Biochemist: A lone arginine sits midway along the helical part of our site, on a Nocardia protein with an Activator of Hsp90 ATPase homologue 1/2-like C-terminal domain.

The target reads: MCDTATAIELDHYYPHPPEKVWRALTAPTLMAQWMMEPIGFEPLAGNTFEMRTRPMPGQDFSGHIHGEVLEAVAPELLRMTWNDARSDTPTGWIITWQLRPEGHGTRILFSHTGFAPDYPLMQRARSIMSPGWAAMLDNLDTVLTRAN

The starting antibody Fv reads: VH: DVQLQESGPSLVKPSQTLSLTCSVTGDSITSDLWSWIRKFPGNRLEYMGYVLGQGGTEYNPSLKSRISITRDTSKNQYYLDLNSVTTEDTATYYCANLLGGYWGQGTLVTVSA VL: DIVLTQSPATLSVTPGNSVSLSCRASQSVRNYLHWYQQKSHESPRLLIKAATTRASGIPSRFSGSGSGTDFTLSINSVETEDFGMYFCQQLYPLPITFGGGTKLEIK

Predicted structure:
Amino acid sequence: MCDTATAIELDHYYPHPPEKVWRALTAPTLMAQWMMEPIGFEPLAGNTFEMRTRPMPGQDFSGHIHGEVLEAVAPELLRMTWNDARSDTPTGWIITWQLRPEGHGTRILFSHTGFAPDYPLMQRARSIMSPGWAAMLDNLDTVLTRAN
Amino acid sequence: DVQLQESGPSLVKPSQTLSLTCSVTGDSITSDLWSWIRKFPGNRLEYMGYVLGQGGTEYNPSLKSRISITRDTSKNQYYLDLNSVTTEDTATYYCANLLGGYWGQGTLVTVSA
Amino acid sequence: DIVLTQSPATLSVTPGNSVSLSCRASQSVRNYLHWYQQKSHESPRLLIKAATTRASGIPSRFSGSGSGTDFTLSINSVETEDFGMYFCQQLYPLPITFGGGTKLEIK
């Protein structure tokens, strides 16, 4: 499949309607079950939020996420920034969730962009984060199966 | 503590492939960036390339047509293959994690008829 | 490719005195620069990461400064165990390159 040094791109099908998938992506209590608990998140352009994840030692990344919703079009598109809340230097990272109806279900096209190809620390980060995002998309399947 | 150790032949004939192994202990290679470097007679250091623990590679353009770096996560090892060597490839070869600054002890490889 | 030029090539010093070693990059590498010590028959030892951050276990007499194109490794009150080779390494952009080194020797 396409492997670019600038992005993580993932594709995952869910046998659930787009509105249900959208709710799991955007409701904080559901987000906490498959990814991370957000603070202050709302799916509205301009809204800022924070999350906690594990630090990446040697990557100069504290594990405190600060993000801003750039675009939210329910139930189709969520786009956001992804920065270190403890750093004044922006990552340039953009997370995009695109939901497409497919049969009786939904396909998510996920991307995480902004990895500089000639920057070894970002390439190490891309290598660390790619399986992490994939695991979170798998967890979302479990959460959707249990949610009504 | 992370430790790296090179192994492989000390003598390789011209036109053959130089193959080296780096054994890593004290940490898993699955999530990091793992490099090969060589030091020529006269003490010049040259970065050769890296492999990411998840599989992606990057090679110095000076070597790109001749180099391959691979890894085996089950053995916690990564490898250098340098094709079509000449006497100009005689050097001390190091494996290293250049982001963390951890280096192996180095192994001298002589290319001679 | 980024050229890292180290000066002087050899630096003679009496133990107890302080020295500064220079690394100059041909274009900005921001703060993405490591300093190493390598003694005869040993592996390189990381001293300073990211231009200014002392690596774990490195004595406080070692310090790094600079950004962009001009970097300095300072050793206050040189000790006999400090004699050997010192080199810099830039970390961005690819390909990674190294300086030619400075030999620190007893005067």

Structural biologist: That is Arg124. Target residues go unprefixed, while H: and L: mark the antibody's heavy and light chains, each numbered sequentially. Every structure and binding effect here is computed, not measured.

Biochemist: True or false: combining H: leucine 52 to phenylalanine, H: leucine 99 to glycine and L: asparagine 31 to tyrosine weakens binding.

Structural biologist: True, predicted binding falls far below the reference, our best design so far. H:Leu52 lies against Gln123 and Ser127, H:Leu99 covers Pro120, Leu121 and Arg124, and L:Asn31 has no steady partner. Glycine may strip away useful packing, but the mutant cannot be placed reliably.

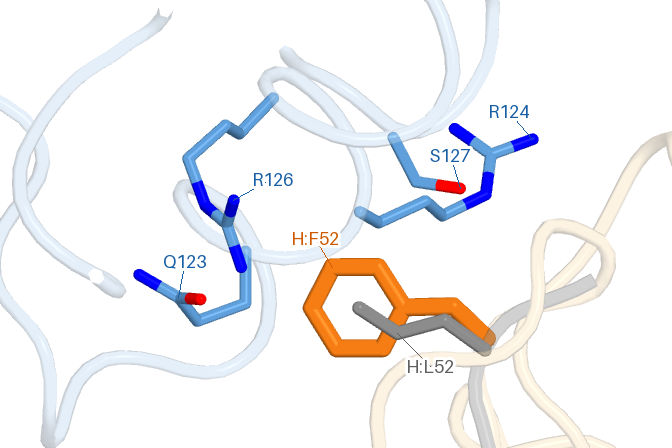
H: leucine 52 to phenylalanine, overlaid on the reference pose near Gln123 and Ser127, with the old side chain gray, the new orange and the target blue. Here and below, any dashes link polar atoms that lie close in one sampled model; the text counts only contacts that most of the models share.

Biochemist: H: glycine 53 to tyrosine with L: tyrosine 92 to lysine: gain, loss or wash?

Structural biologist: A large predicted loss. H:Gly53 grazes Ser127, and L:Tyr92 rests on Asp118 and Tyr119. Without a dependable mutant pose, crowding and lost ring packing are only guesses.

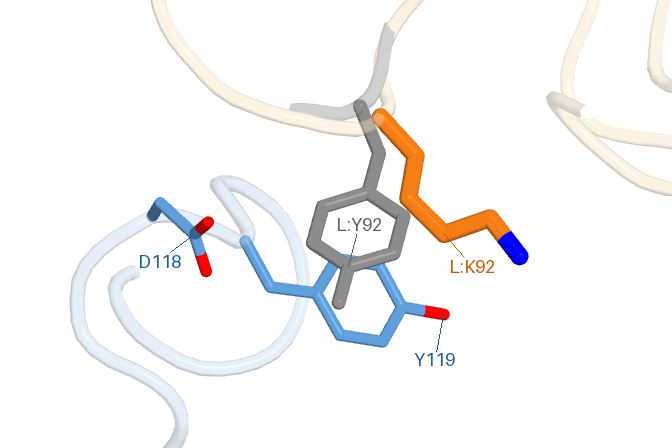
L: tyrosine 92 to lysine, overlaid on the reference pose beside Asp118 and Tyr119.

Biochemist: Would L: leucine 91 to valine outcompete the reference?

Structural biologist: No, it is expected to lose. Both side chains merely brush Pro120, so the contacts don't explain why.

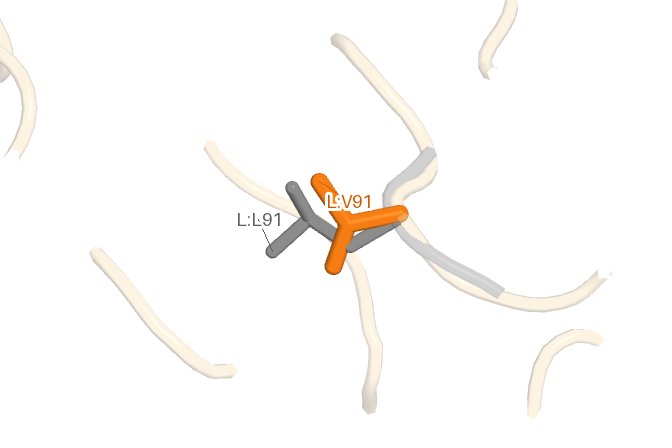
L: leucine 91 to valine, with no target residue close enough to draw.

Biochemist: Do H: leucine 33, H: leucine 99 and L: leucine 94, all to phenylalanine, make a gain-of-binding mutant?

Structural biologist: No, modelled binding drops sharply. These leucines surround Pro120, and L:Leu94 shares a backbone hydrogen bond with Asp118. The rings together may be too bulky, though the mutant's placement is uncertain.

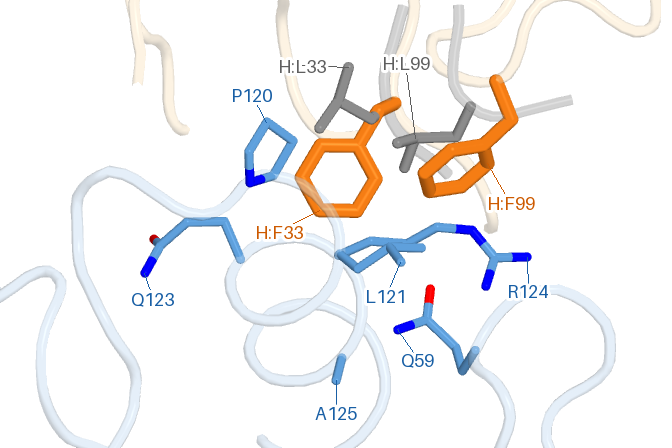
H: leucines 33 and 99 to phenylalanine, overlaid on the reference pose around Pro120, Leu121 and Arg124.

Biochemist: True or false: H: leucine 52 to isoleucine, L: tyrosine 32 to asparagine and L: leucine 94 to glutamate together loosen binding.

Structural biologist: True, the predicted loss is large, and no trustworthy pose emerges. H:Leu52's packing may change, the L:Tyr32 side chain that hydrogen-bonds to Tyr119 is gone, and glutamate would bring negative charge near Asp118. Any of these could contribute.

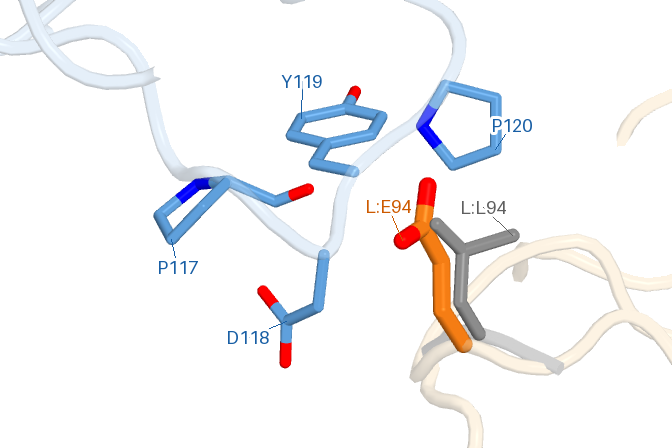
L: leucine 94 to glutamate, overlaid on the reference pose near Asp118 and Pro120.

Biochemist: Quick check on H: serine 31 to glutamate: gain, loss or wash?

Structural biologist: A predicted gain, making this the reference. Serine only skims Arg124 and Ile128, whereas glutamate settles against Ile128. No salt bridge appears, so reach may matter more than charge.

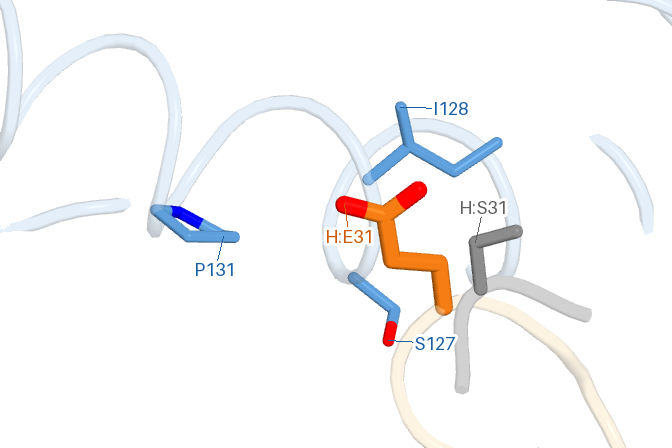
H: serine 31 to glutamate beside Ser127, Ile128 and Pro131.

Biochemist: Would L: tyrosine 92 to aspartate outcompete that reference?

Structural biologist: No, it is predicted to lose badly. The position keeps Tyr119 but lets go of Asp118, although L:Tyr32 picks up Leu121. Trading a broad ring for a carboxylate near an acidic residue is plausibly costly.

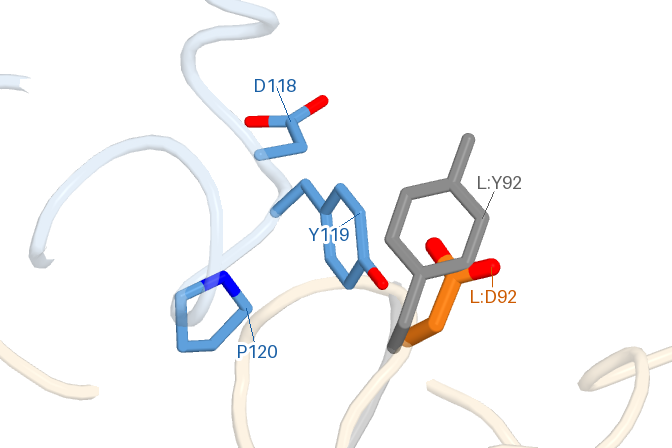
L: tyrosine 92 to aspartate beside Asp118, Tyr119 and Pro120.

Biochemist: Does H: glutamate 31 to asparagine with L: leucine 91 to phenylalanine count as a gain of binding?

Structural biologist: Yes, computed binding improves, and both mutations carry forward. H:Asn31 keeps the Ile128 contact, while L:Phe91 meets Leu121 instead of brushing Pro120. L:Tyr32 leaves Tyr119 for Leu121 and a hydrogen bond to Asp60, and L:Tyr92 loses Asp118. Better burial of Leu121 may help, but neither mutation can take sole credit.

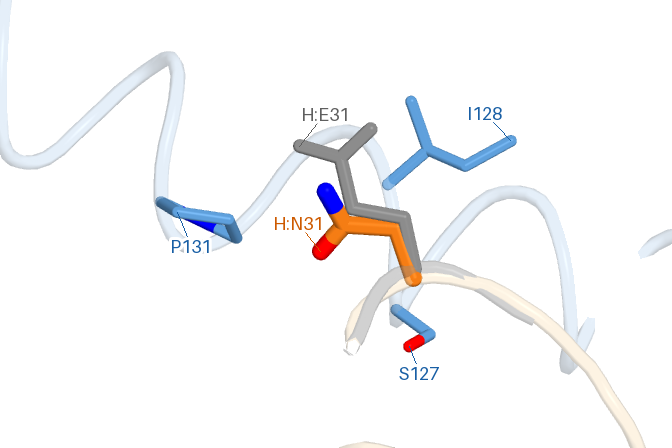
H: glutamate 31 to asparagine beside Ser127, Ile128 and Pro131.

Biochemist: True or false: on this background, L: tyrosine 92 to aspartate binds less tightly.

Structural biologist: True, far less in the prediction. Aspartate retains Tyr119, adds Pro120 and Leu121, and even hydrogen-bonds to the Leu121 backbone, while L:Tyr32 loses its bond to Asp60. The added contacts may not repay the cost of taking a charge out of water.

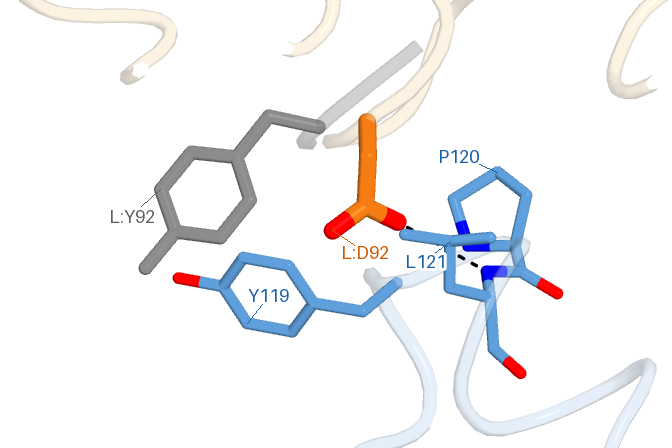
L: tyrosine 92 to aspartate beside Tyr119, Pro120 and Leu121.

Biochemist: H: aspartate 32 to leucine with L: arginine 30 to lysine: gain, loss or wash?

Structural biologist: A heavy computed loss. In the reference, H:Asp32 forms a salt bridge with Arg124, as L:Arg30 does with Asp60. Lysine keeps its charge and leucine has none, making leucine the likelier culprit, but no reliable pose supports that inference.

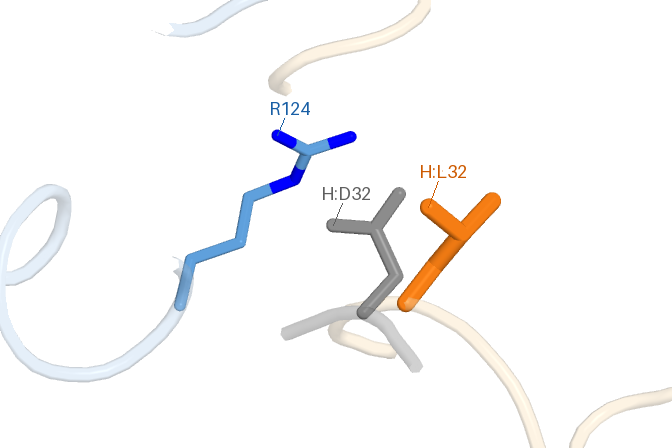
H: aspartate 32 to leucine, overlaid on the reference pose beside Arg124.

Biochemist: Would H: asparagine 31 to serine, H: aspartate 32 to glutamate and L: phenylalanine 91 to tryptophan together outcompete the reference?

Structural biologist: No, the mutant is expected to fall far behind. Serine hardly reaches Ile128, and glutamate keeps the Arg124 salt bridge but not the packing. Tryptophan still meets Leu121. H:Leu33 gains Arg124 and L:Tyr32 regains Tyr119, but H:Leu99 loses Arg124 and L:Ile96 loses Pro120. Even conservative substitutions can apparently unsettle their neighbours.

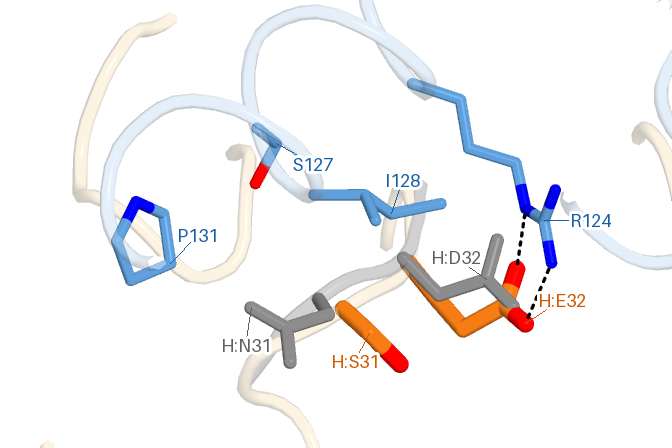
H: asparagine 31 to serine and H: aspartate 32 to glutamate near Arg124, Ser127 and Ile128.

Biochemist: Take H: leucine 52 to valine, H: glycine 100 to aspartate and L: proline 93 to arginine. Is that a gain-of-binding mutant?

Structural biologist: Yes, it gains predicted binding and becomes the reference. Where glycine has no steady partner, H:Asp100 forms a salt bridge with Arg124. L:Arg93 replaces proline's glancing contacts with a salt bridge to Asp118 and packing against Tyr119. H:Val52 gives up Gln123, which H:Leu33 takes over, and H:Asn31 gains a backbone hydrogen bond to Ser127. Charge pairing is a likely explanation, though no mutation is isolated.

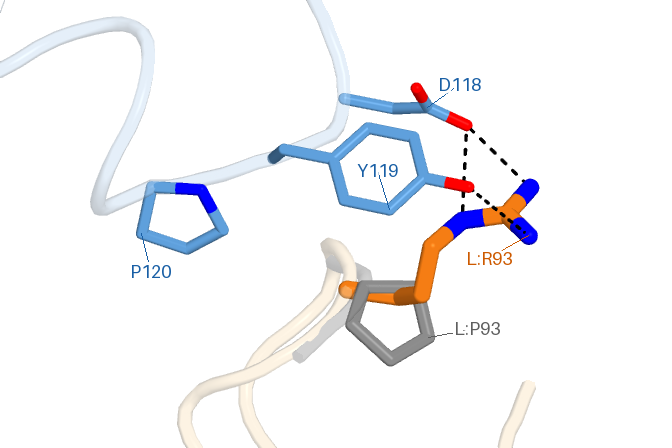
L: proline 93 to arginine beside Asp118, Tyr119 and Pro120.

Biochemist: True or false: H: asparagine 31 to phenylalanine, H: leucine 33 to tyrosine and L: leucine 94 to glycine together weaken binding.

Structural biologist: True, by a wide predicted margin. H:Phe31 touches Ile128 and Pro131 but loses Ser127, while H:Tyr33 keeps leucine's partners. L:Gly94 preserves the backbone bond to Asp118 but has no side chain to lay against Asp118 and Pro120. Either loss could matter.

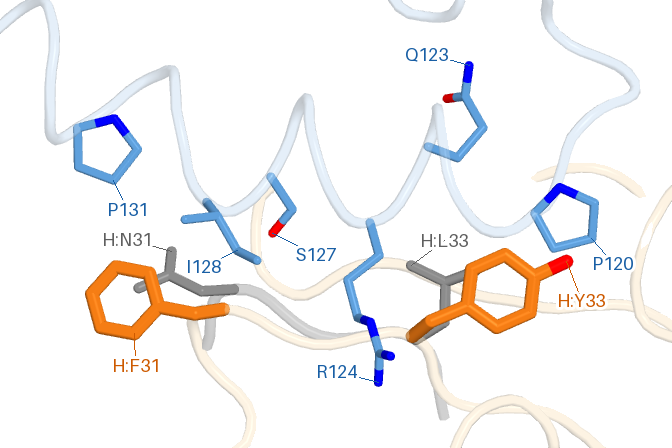
H: asparagine 31 to phenylalanine and H: leucine 33 to tyrosine near Pro120, Arg124, Ser127 and Ile128.

Biochemist: L: phenylalanine 91 to isoleucine: gain, loss or wash?

Structural biologist: A predicted wash, so the reference stands. Both side chains contact Leu121, suggesting that a ring is dispensable here. The salt bridge between L:Arg30 and Asp60 disappears without an evident net cost.

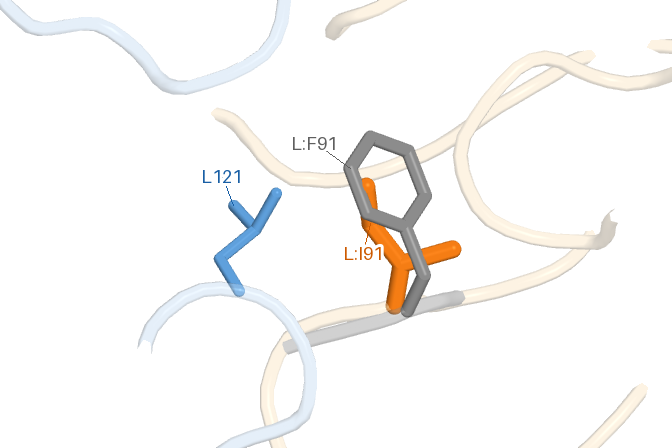
L: phenylalanine 91 to isoleucine beside Leu121.

Biochemist: Which design comes out best overall?

Structural biologist: The one carrying H:Asn31, H:Val52, H:Asp100, L:Phe91 and L:Arg93. It is predicted to bind far better than the start, with a confidently modelled interface.

Its sequence is: VH: DVQLQESGPSLVKPSQTLSLTCSVTGDSITNDLWSWIRKFPGNRLEYMGYVVGQGGTEYNPSLKSRISITRDTSKNQYYLDLNSVTTEDTATYYCANLLDGYWGQGTLVTVSA VL: DIVLTQSPATLSVTPGNSVSLSCRASQSVRNYLHWYQQKSHESPRLLIKAATTRASGIPSRFSGSGSGTDFTLSINSVETEDFGMYFCQQFYRLPITFGGGTKLEIK

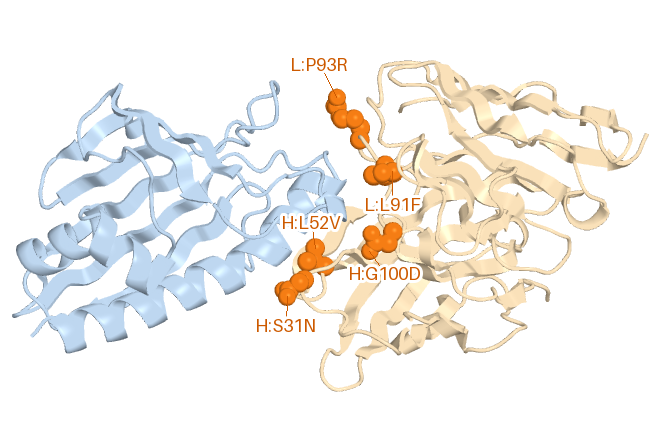
The whole final complex, with the target pale blue, the binder pale orange and side chains that differ from the start as orange spheres.

Biochemist: So what does this target want from a binder?

Structural biologist: The predictions favor a hydrophobic centre bordered by matched charges. H:Leu33, H:Leu99, L:Leu94 and L:Ile96 enclose Pro120, phenylalanine or isoleucine at L:91 covers Leu121, and L:Tyr92 lies against Tyr119. Around them, H:Asp32 and H:Asp100 pair with Arg124, L:Arg93 pairs with Asp118, L:Tyr32 and L:Arg30 engage Asp60, and H:Asn31 reaches Ser127 and Ile128.

They argue most directly against aspartate at L:92 and, less strongly, valine at L:91. More tentatively, since those mutations come in groups, they disfavor removing the charge of H:Asp32 or replacing the leucines around Pro120 with glycine, aromatic rings or an acid.